Mutations in a minibinder against a PD-(D/E)XK endonuclease-like domain-containing protein

The target was a PD-(D/E)XK endonuclease-like domain-containing protein from Pseudonocardiaceae.

Target sequence: MFRAKQYLESTTHLQLPWTAYDHESMCKRQRLDGSKKVYDLSGYFLGQRRHPLLVEAKKYSVVGSQAAMYTEYLADIYSVTARAHQNDMDDDAEFMWVTWHPFSQNNWAKLTHHEYVREAVREHAERLKLRTGEGGVEIDDELCRLVSTRLWLLVLSDRQHELVLSPEELKLAMMNLKRDGA

Starting binder sequence: MKVKIFDEDGNVLAEIDSEDYGADANRFWVEEDDEKVTVYIELEDGEIISATVDNNGKDIFIEIFFYE

Backbone model:
């Protein structure tokens, strides 16, 4: 989590001032069933169009099913986004999965595609309370496409921390970018 | 920019908007403890507007709407 924050703030147009431990209200979103999803980090994109970013960081996962955890995450993003649309509270938030362990190599290019999102949602339809009538499942394809456009997948290696700015260097950059939050 | 604070039932508990003051936001931040949440917006002229809500044992959600 800390290394992902350092890397992203030092090398990209992101500010990630909120962690779930310090600012939980900034790091959680409500799903369709009313339950909450808590993300590890949150913040926003800098530049011409600022908008929120919610980050899940999976460092050294020992579960041999990172693909299953990622699928659950996609289903949660769909549910959170659907609830925001339902309540007219969509803030254009985007979502990032950060891992140090690549997974699903045969499907890697498809992991952010809307059909992959749709299949993740279908797999979790019961948990997300998406079943209708006689056990049918209604999934909004346009919403899956929207989620696909708001989804980021990042793989870090152990040496990428060598690319981050020092605290002193970052301070100089921040003086010119007016970074907010915390 | 606009900041909305709402509870788990979807009720908007507070809302502050820099456009109500005819100004852009310079920066914003959040203070949160076990009992309350406060959001702040510093307007471009240095004036600070804020909103505070008690959590009352419920989950509190904060969403930020950037204009443009």
């Amino acid at each position: 989590m800390f290394r992902a924050k350092q890397y992203l703030e030092s090398t990209t147009h992101l500010q990630l001032p909120w962690t779930a431990y310090d600012h939980e209200s900034m790091c959680k979103r409500q799903r369709l069933d009313g339950s909450k999803k808590v993300y590890d980090l949150s913040g926003y994109f800098l530049g011409q169009r600022r908008h929120p970013l919610l980050v899940e960081a999976k460092k050294y996962s020992v579960v041999g099913s990172q693909a299953a955890m990622y699928t659950e995450y996609l289903a949660d993003i769909y549910s959170v986004t659907a609830r925001a649309h339902q309540n007219d509270m969509d803030d254009d938030a985007e979502f990032m999965w950060v891992t140090w362990h690549p997974f699903s190599q045969n499907n890697w290019a498809k992991l952010t595609h809307h059909e992959y999102v749709r299949e993740a949602v279908r797999e979790h339809a019961e948990r997300l309370k998406l079943r209708t009538g006689e056990g049918g499942v209604e999934i909004d394809d346009e919403l899956c496409r929207l989620v696909s456009t708001r989804l980021w997948l990042l793989v870090l290696s152990d040496r990428q921390h060598e690319l981050v700015l020092s605290p002193e260097e970052l301070k100089l950059a921040m003086m010119n970018l007016k970074r907010d939050g915390a | 920019m606009k900041v909305k604070i709402f509870d788990e039932d979807g009720n908007v508990l507070a809302e502050i908007d820099s456009e109500d003051y005819g100004a852009d936001a310079n920066r914003f931040w959040v203070e949160e403890d076990d009992e309350k949440v406060t959001v702040y917006i510093e307007l471009e002229d240095g004036e600070i507007i804020s909103a505070t809500v008690d959590n009352n044992g419920k989950d509190i959600f904060i969403e930020i709407f950037f204009y443009e």

All structures and binding effects described here were computed, and none was measured.

The first candidate carried p.Ile62Val in binder strand 6, where Ile62 lay against target Ser25 and Met26 and shared a backbone hydrogen bond with Ser25. The modelled interaction got stronger, and the mutation was carried forward. Valine kept the same contacts, while binder Ile60 lost its backbone hydrogen bond to target Ser25. The contacts did not explain the gain, although a smaller side chain may have fitted more easily against this target helix.

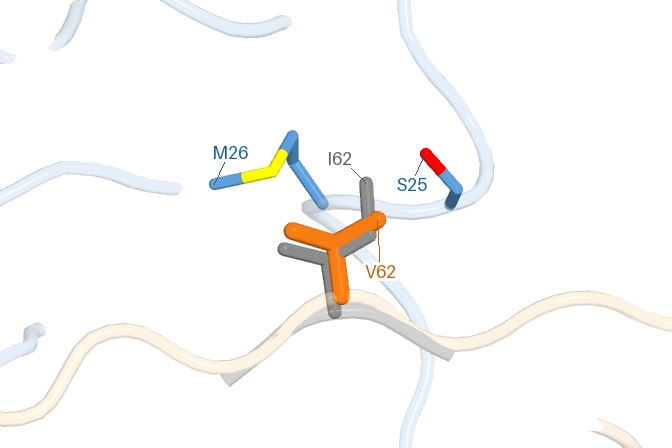
Binder mutation p.Ile62Val beside target Ser25 and Met26, with the old side chain in gray, the new one in orange and target residues in blue. Each close-up shows one of several predicted models, with close polar atoms joined by dashes; some don't hold up in repeat predictions, and the text doesn't count them.

The mutation p.Ile64Arg replaced a strand 6 isoleucine that rested on target Trp18 and Met26. This candidate was expected to be a far weaker binder than the best design so far. Arginine lay against target Tyr44 instead, and binder Phe28 and Phe66 lost contact with that tyrosine. A long, charged side chain probably suited this hydrophobic patch poorly and disturbed its aromatic neighbours.

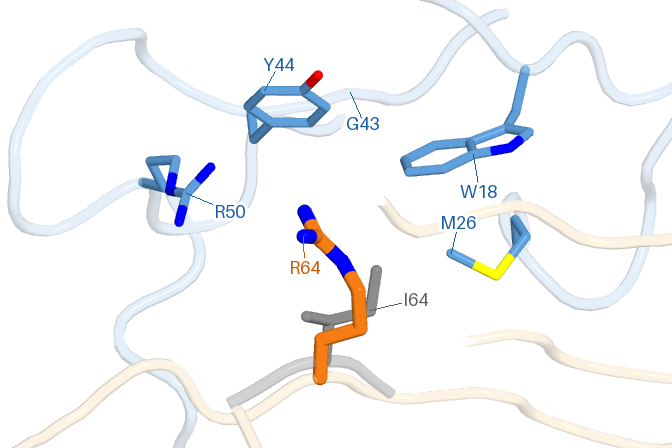
Binder mutation p.Ile64Arg with target Trp18, Met26, Tyr44 and Arg50.

In p.Glu8Ser/p.Phe65Leu, the original glutamate had a backbone hydrogen bond to target Gln30, and the phenylalanine touched target Met89 and Asp91. The modelled interaction got weaker. Serine preserved the hydrogen bond, whereas leucine made no lasting contact with the target. Loss of the aromatic ring was the likelier cause, though neither mutation was tried alone.

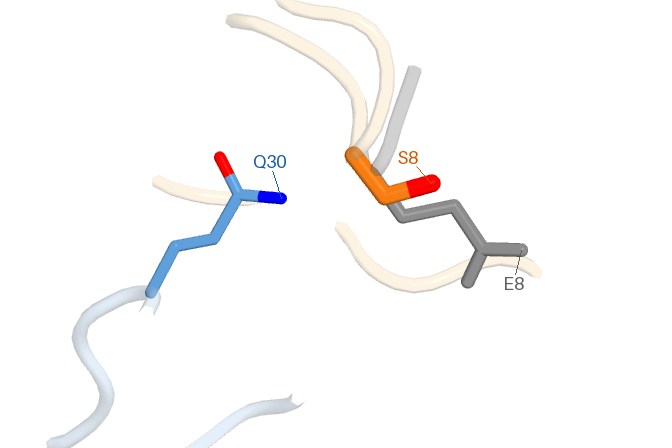
Binder mutation p.Glu8Ser next to target Gln30.

The next candidate was p.Phe28Ala/p.Glu63Val. Binder Phe28, in strand 3, contacted target Trp18, Tyr44 and Gly181, while binder Glu63 lay against target Arg29, close to the like charge of Asp91. A weaker binder was expected. Alanine only grazed target Trp18 and Tyr44, valine touched Asp91, and hydrogen bonds from binder Val30 to target His23 and binder Glu32 to target Glu24 disappeared. Lost aromatic packing may have outweighed any relief of charge repulsion, but the valine could also have contributed.

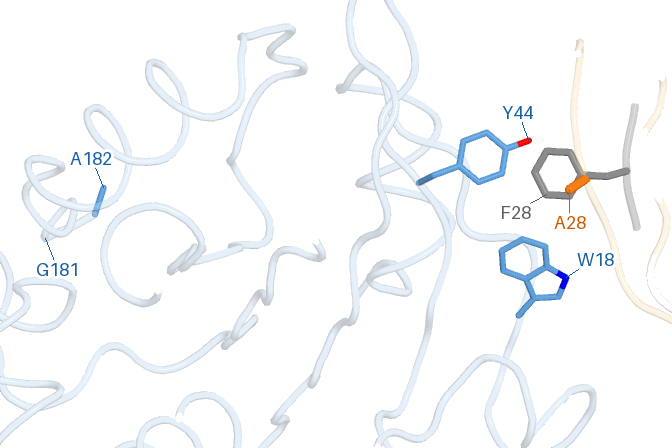
Binder mutation p.Phe28Ala with target Trp18, Tyr44, Gly181 and Ala182.

With p.Val62Leu, leucine replaced the valine that touched target Ser25 and Met26 and bonded to the Ser25 backbone. The modelled interaction became much weaker. Leucine still reached those residues, but the backbone hydrogen bond was gone. Valine and isoleucine both branch close to the backbone and favor strands, so leucine's different shape may have kept the strand from seating against the helix.

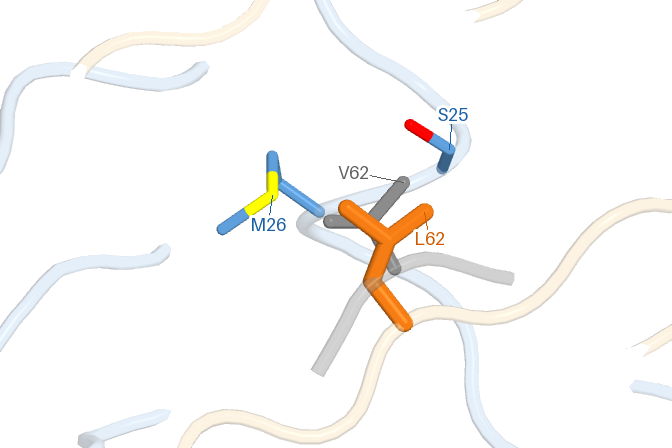
Binder mutation p.Val62Leu beside target Ser25 and Met26.

The single mutation p.Glu63Ile removed the glutamate that sat against target Arg29 and near Asp91. The result was expected to be a much weaker binder than the best design so far. No reliable binding pose emerged, leaving no new contacts to interpret. Removing the negative charge near target Asp91 was apparently not enough in itself to help.

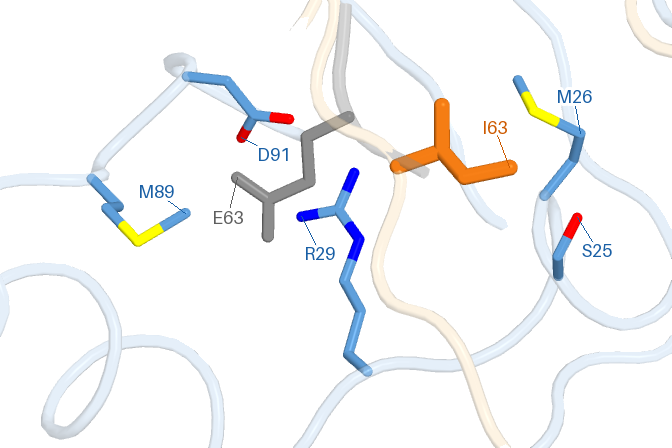
Binder mutation p.Glu63Ile overlaid on the earlier design's pose, with target Arg29, Met89 and Asp91.

In strand 3, p.Val30Lys changed a valine that contacted target His23 and Met26 and made a backbone hydrogen bond to His23. The modelled interaction weakened sharply. Lysine touched the same residues and formed a different hydrogen bond to His23, but the backbone bond was lost, and binder Glu32 gave up contacts with target His23 and Glu24. A long, charged side chain was probably hard to accommodate beside target Met26.

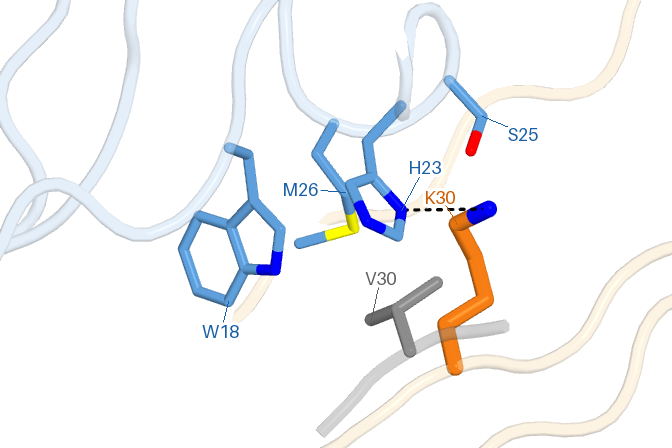
Binder mutation p.Val30Lys with target Trp18, His23, Ser25 and Met26.

The candidate p.Phe61Tyr/p.Val62Ser altered adjacent strand 6 residues. The phenylalanine lay across target Lys28, Arg29, Gln30 and Lys36, and the valine met target Ser25 and Met26. It was expected to bind more weakly. Tyrosine gained a hydrogen bond to target Gln30 but left Arg29, and serine kept the backbone bond to Ser25 while packing only against Met26. Binder Asp59 also lost its salt bridge to target Lys36. The added polarity seemed not to repay the lost packing, with neither mutation isolated.

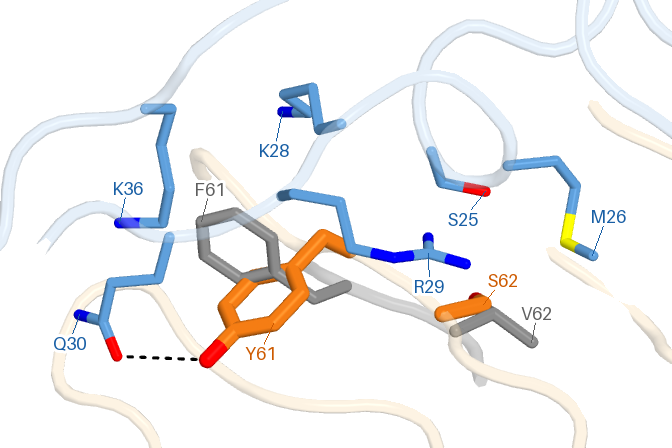
Binder mutations p.Phe61Tyr/p.Val62Ser with target Ser25, Met26, Lys28, Arg29, Gln30 and Lys36.

In p.Lys4Ala/p.Phe66Leu, the strand 1 lysine had only brushed target Met89, whereas the loop phenylalanine rested on target Tyr44, Arg50 and His51. The modelled interaction got far weaker. Alanine made no consistent contact, and leucine retained target Arg50 and His51 but no longer reached Tyr44. The missing ring was a plausible cause, although an effect of the alanine could not be excluded.

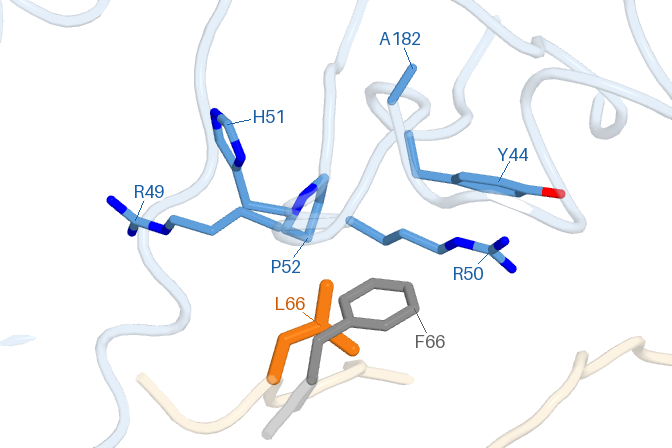
Binder mutation p.Phe66Leu with target Tyr44, Arg50, His51 and Pro52.

Two glutamates changed in p.Glu32Lys/p.Glu63Phe. Binder Glu32 touched target His23 and Ser25 and hydrogen-bonded to the Ser25 side chain and the backbone of Glu24 and Ser25, while binder Glu63 contacted target Arg29 near Asp91. This was expected to be a far weaker binder. It could not be placed on the target with confidence. Glutamate is well suited to accepting backbone hydrogen bonds at the start of a helix, a role that lysine at binder position 32 presumably could not fill.

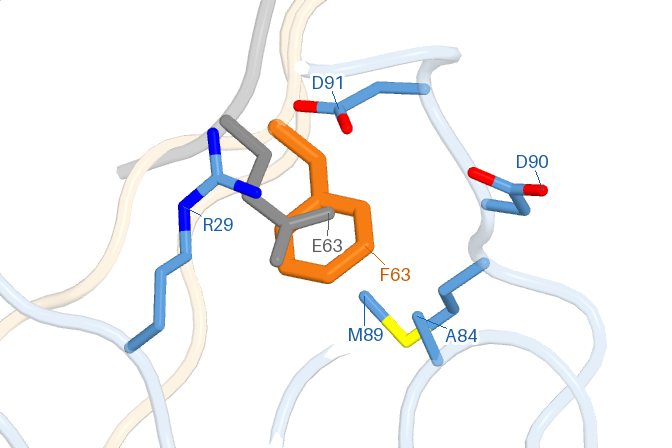
Binder mutation p.Glu63Phe overlaid on the earlier design's pose, with target Arg29, Met89, Asp90 and Asp91.

The candidate p.Glu63Phe/p.Glu68Asn changed the same glutamate beside target Arg29 and Asp91, together with the terminal glutamate that scarcely reached target Arg49. The modelled interaction strengthened, and both mutations joined p.Ile62Val in the best design so far. Phenylalanine spread across target Arg29, Met89 and Asp91 without the former charge repulsion, while asparagine lay against Arg49 and hydrogen-bonded to the Arg50 backbone. Either could have supplied the gain. The result also pointed toward binder Lys32 as the liability in the preceding candidate.

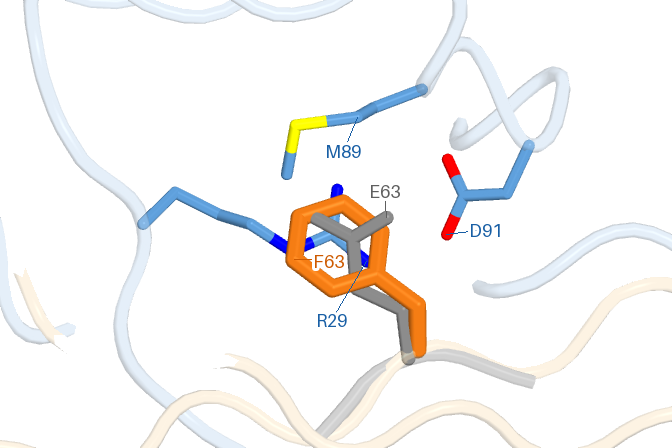
Binder mutation p.Glu63Phe with target Arg29, Met89 and Asp91.

In p.Phe28Leu/p.Ile64Lys, both original residues touched target Trp18, with the phenylalanine also meeting Tyr44 and the isoleucine Met26. A much weaker binder was expected. Leucine kept only target Trp18, and lysine lay against Trp18, Met26 and Pro52 with its positive charge near Arg29. Charge at binder position 64 again seemed unfavorable, possibly compounded by the reduced packing at position 28.

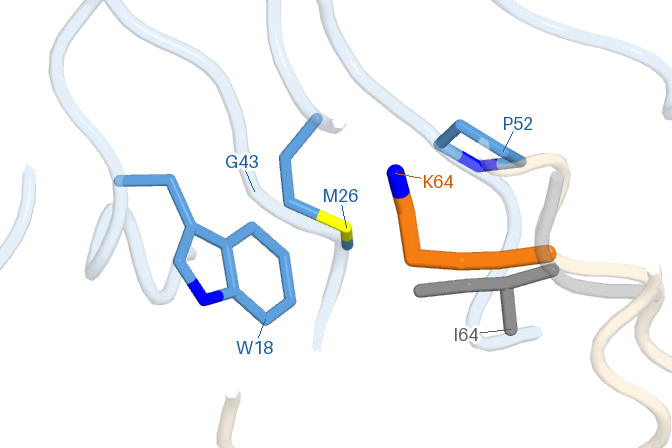
Binder mutation p.Ile64Lys with target Trp18, Met26, Gly43 and Pro52.

The pair p.Ile60Asp/p.Phe66Tyr replaced an isoleucine in marginal contact with target Ser25 and Lys28 and a phenylalanine set against target Tyr44, Arg50, His51 and Pro52. The modelled interaction was greatly weakened. With no dependable pose, contacts offered no explanation. Aspartate may have destabilized strand 6, or the tyrosine hydroxyl may have lacked room.

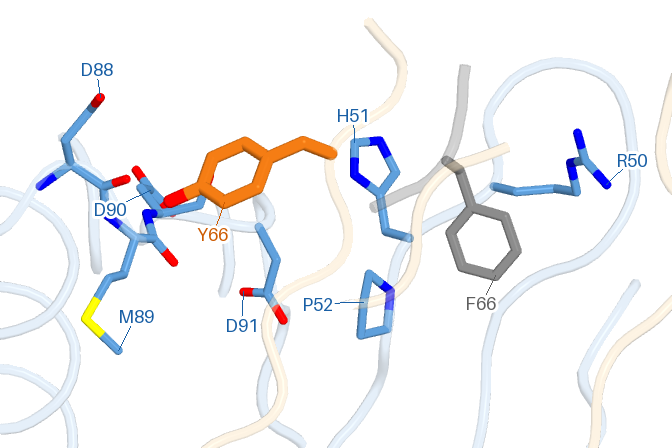
Binder mutation p.Phe66Tyr overlaid on the earlier design's pose, with target residues including Arg50, His51 and Pro52.

In p.Asn55Lys/p.Phe63Tyr, the loop asparagine had no regular target contact, and the phenylalanine covered target Arg29, Met89 and Asp91. The candidate was expected to be a stronger binder, and both mutations were retained. Tyrosine kept the same partners, and lysine lightly touched target Ser25. Elsewhere, binder Lys4 settled against target Met89, and binder Ile60 regained its backbone hydrogen bond to target Ser25. A subtle improvement in seating was possible, but could not be assigned to either mutation.

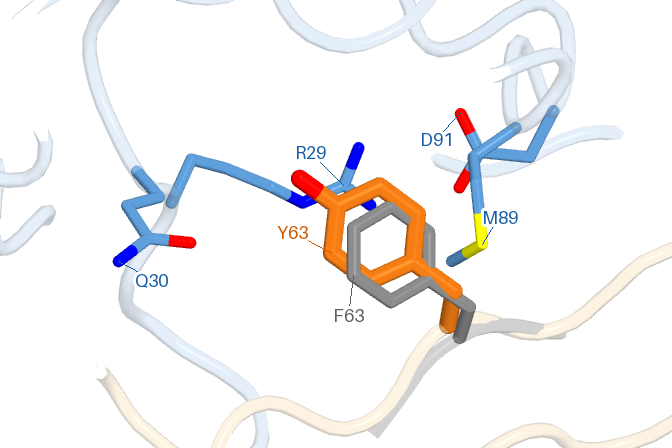
Binder mutation p.Phe63Tyr with target Arg29, Gln30, Met89 and Asp91.

The candidate p.Glu8His/p.Phe65Leu changed the loop glutamate bonded through its backbone to target Gln30 and the phenylalanine on target Met89 and Asp91. Relative to the best design so far, the modelled interaction got weaker. Both new residues preserved those contacts, so the cause was unclear. Leucine at binder position 65 had now accompanied two predicted declines, suggesting a preference for phenylalanine, although position 8 had changed each time too.

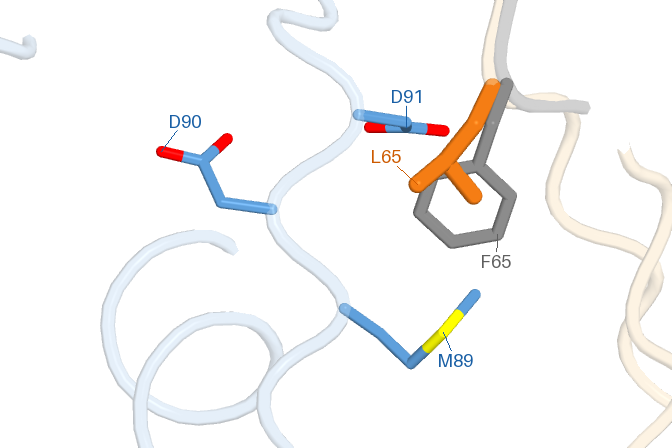
Binder mutation p.Phe65Leu with target Met89, Asp90 and Asp91.

Next came p.Val30Trp/p.Asn68Leu. Binder Val30 contacted target Trp18, His23 and Met26, with a backbone hydrogen bond to His23, and binder Asn68 touched target Arg49 and bonded to the Arg50 backbone. Binding was expected to be far weaker. Tryptophan kept the packing partners but lost the hydrogen bond, and leucine only skimmed target Gln48, Arg49 and Arg50. The bulky ring may have displaced strand 3, while the leucine side chain could not replace asparagine's hydrogen bond.

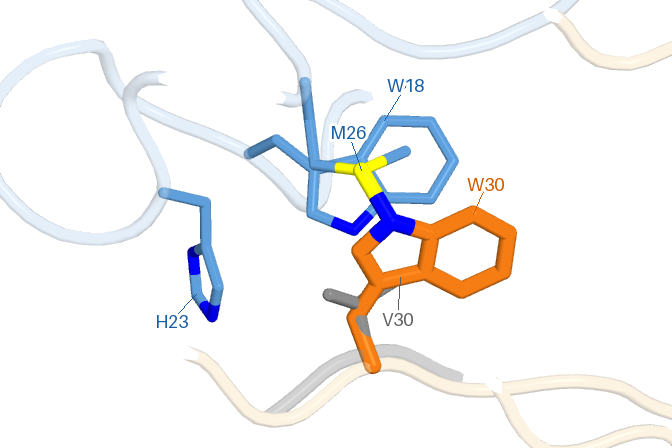
Binder mutation p.Val30Trp with target Trp18, His23 and Met26.

In p.Val62Glu/p.Phe65Trp, the valine had sat against target Ser25 and Met26, bonded to the Ser25 backbone, and the phenylalanine against target Met89 and Asp91. The modelled interaction became much weaker. The binder shifted, with glutamate now touching target Arg29 and Gln30, bonding to the Gln30 backbone and forming a salt bridge with Arg83. Tryptophan moved onto target Trp18, Met26 and Pro52. The original arrangement probably could not accommodate the added charge, the added bulk or both.

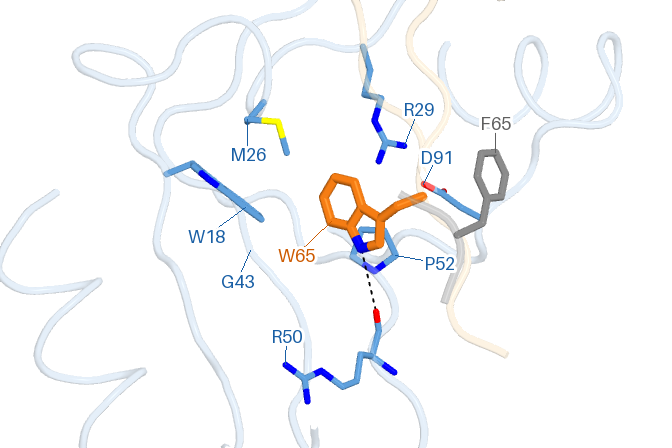
Binder mutation p.Phe65Trp with target Trp18, Met26, Arg29, Pro52 and Asp91.

The mutation p.Asp59Pro replaced a loop aspartate that formed salt bridges with target Lys28 and Lys36 while lying near the like charge of Glu24. This candidate was expected to be a much weaker binder. It yielded no trustworthy pose. Proline removed the charge that paired with the lysines and may also have distorted the loop leading into strand 6.

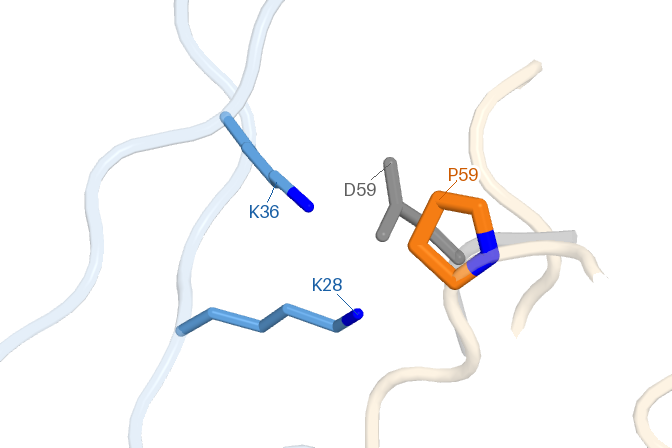
Binder mutation p.Asp59Pro overlaid on the earlier design's pose, with target Lys28 and Lys36.

The best design overall carried p.Asn55Lys/p.Ile62Val/p.Glu63Tyr/p.Glu68Asn relative to the start. It was expected to be a far stronger binder than the starting design, and its interface was predicted with confidence.

Final binder sequence: MKVKIFDEDGNVLAEIDSEDYGADANRFWVEEDDEKVTVYIELEDGEIISATVDKNGKDIFVYIFFYN

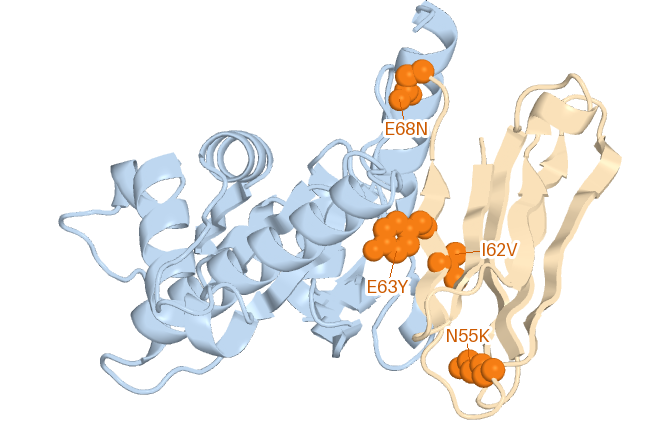
The whole final complex, with the target in pale blue, the binder in pale orange and side chains that differ from the start as orange spheres.

Taken together, the predictions favored an interface carried by binder strands 3 and 6 and nearby loops. The target's hydrophobic surface around Trp18, Met26 and Tyr44 was best served by phenylalanine at binder positions 28 and 66, isoleucine at 64, and compact valines at 30 and 62, which preserved backbone hydrogen bonds to target His23 and Ser25. Aromatic rings at binder positions 61, 63 and 65 covered the adjoining target surface formed by Lys28, Arg29, Met89 and Asp91. Polar contacts came from binder Glu32 at the start of the target helix, binder Asp59 against target Lys28 and Lys36, and binder Asn68 at the target Arg50 backbone.

The predictions disfavored charged side chains at binder positions 30, 62 and 64, extra bulk at 30 and 62, isoleucine at 63, smaller replacements for the rings at 28, 65 and 66, and exchanging the acids at 32 and 59 for lysine and proline, respectively. The preferences at positions 30, 59, 62, 63 and 64 drew some support from single mutations, whereas the others rested on paired mutations and were less certain.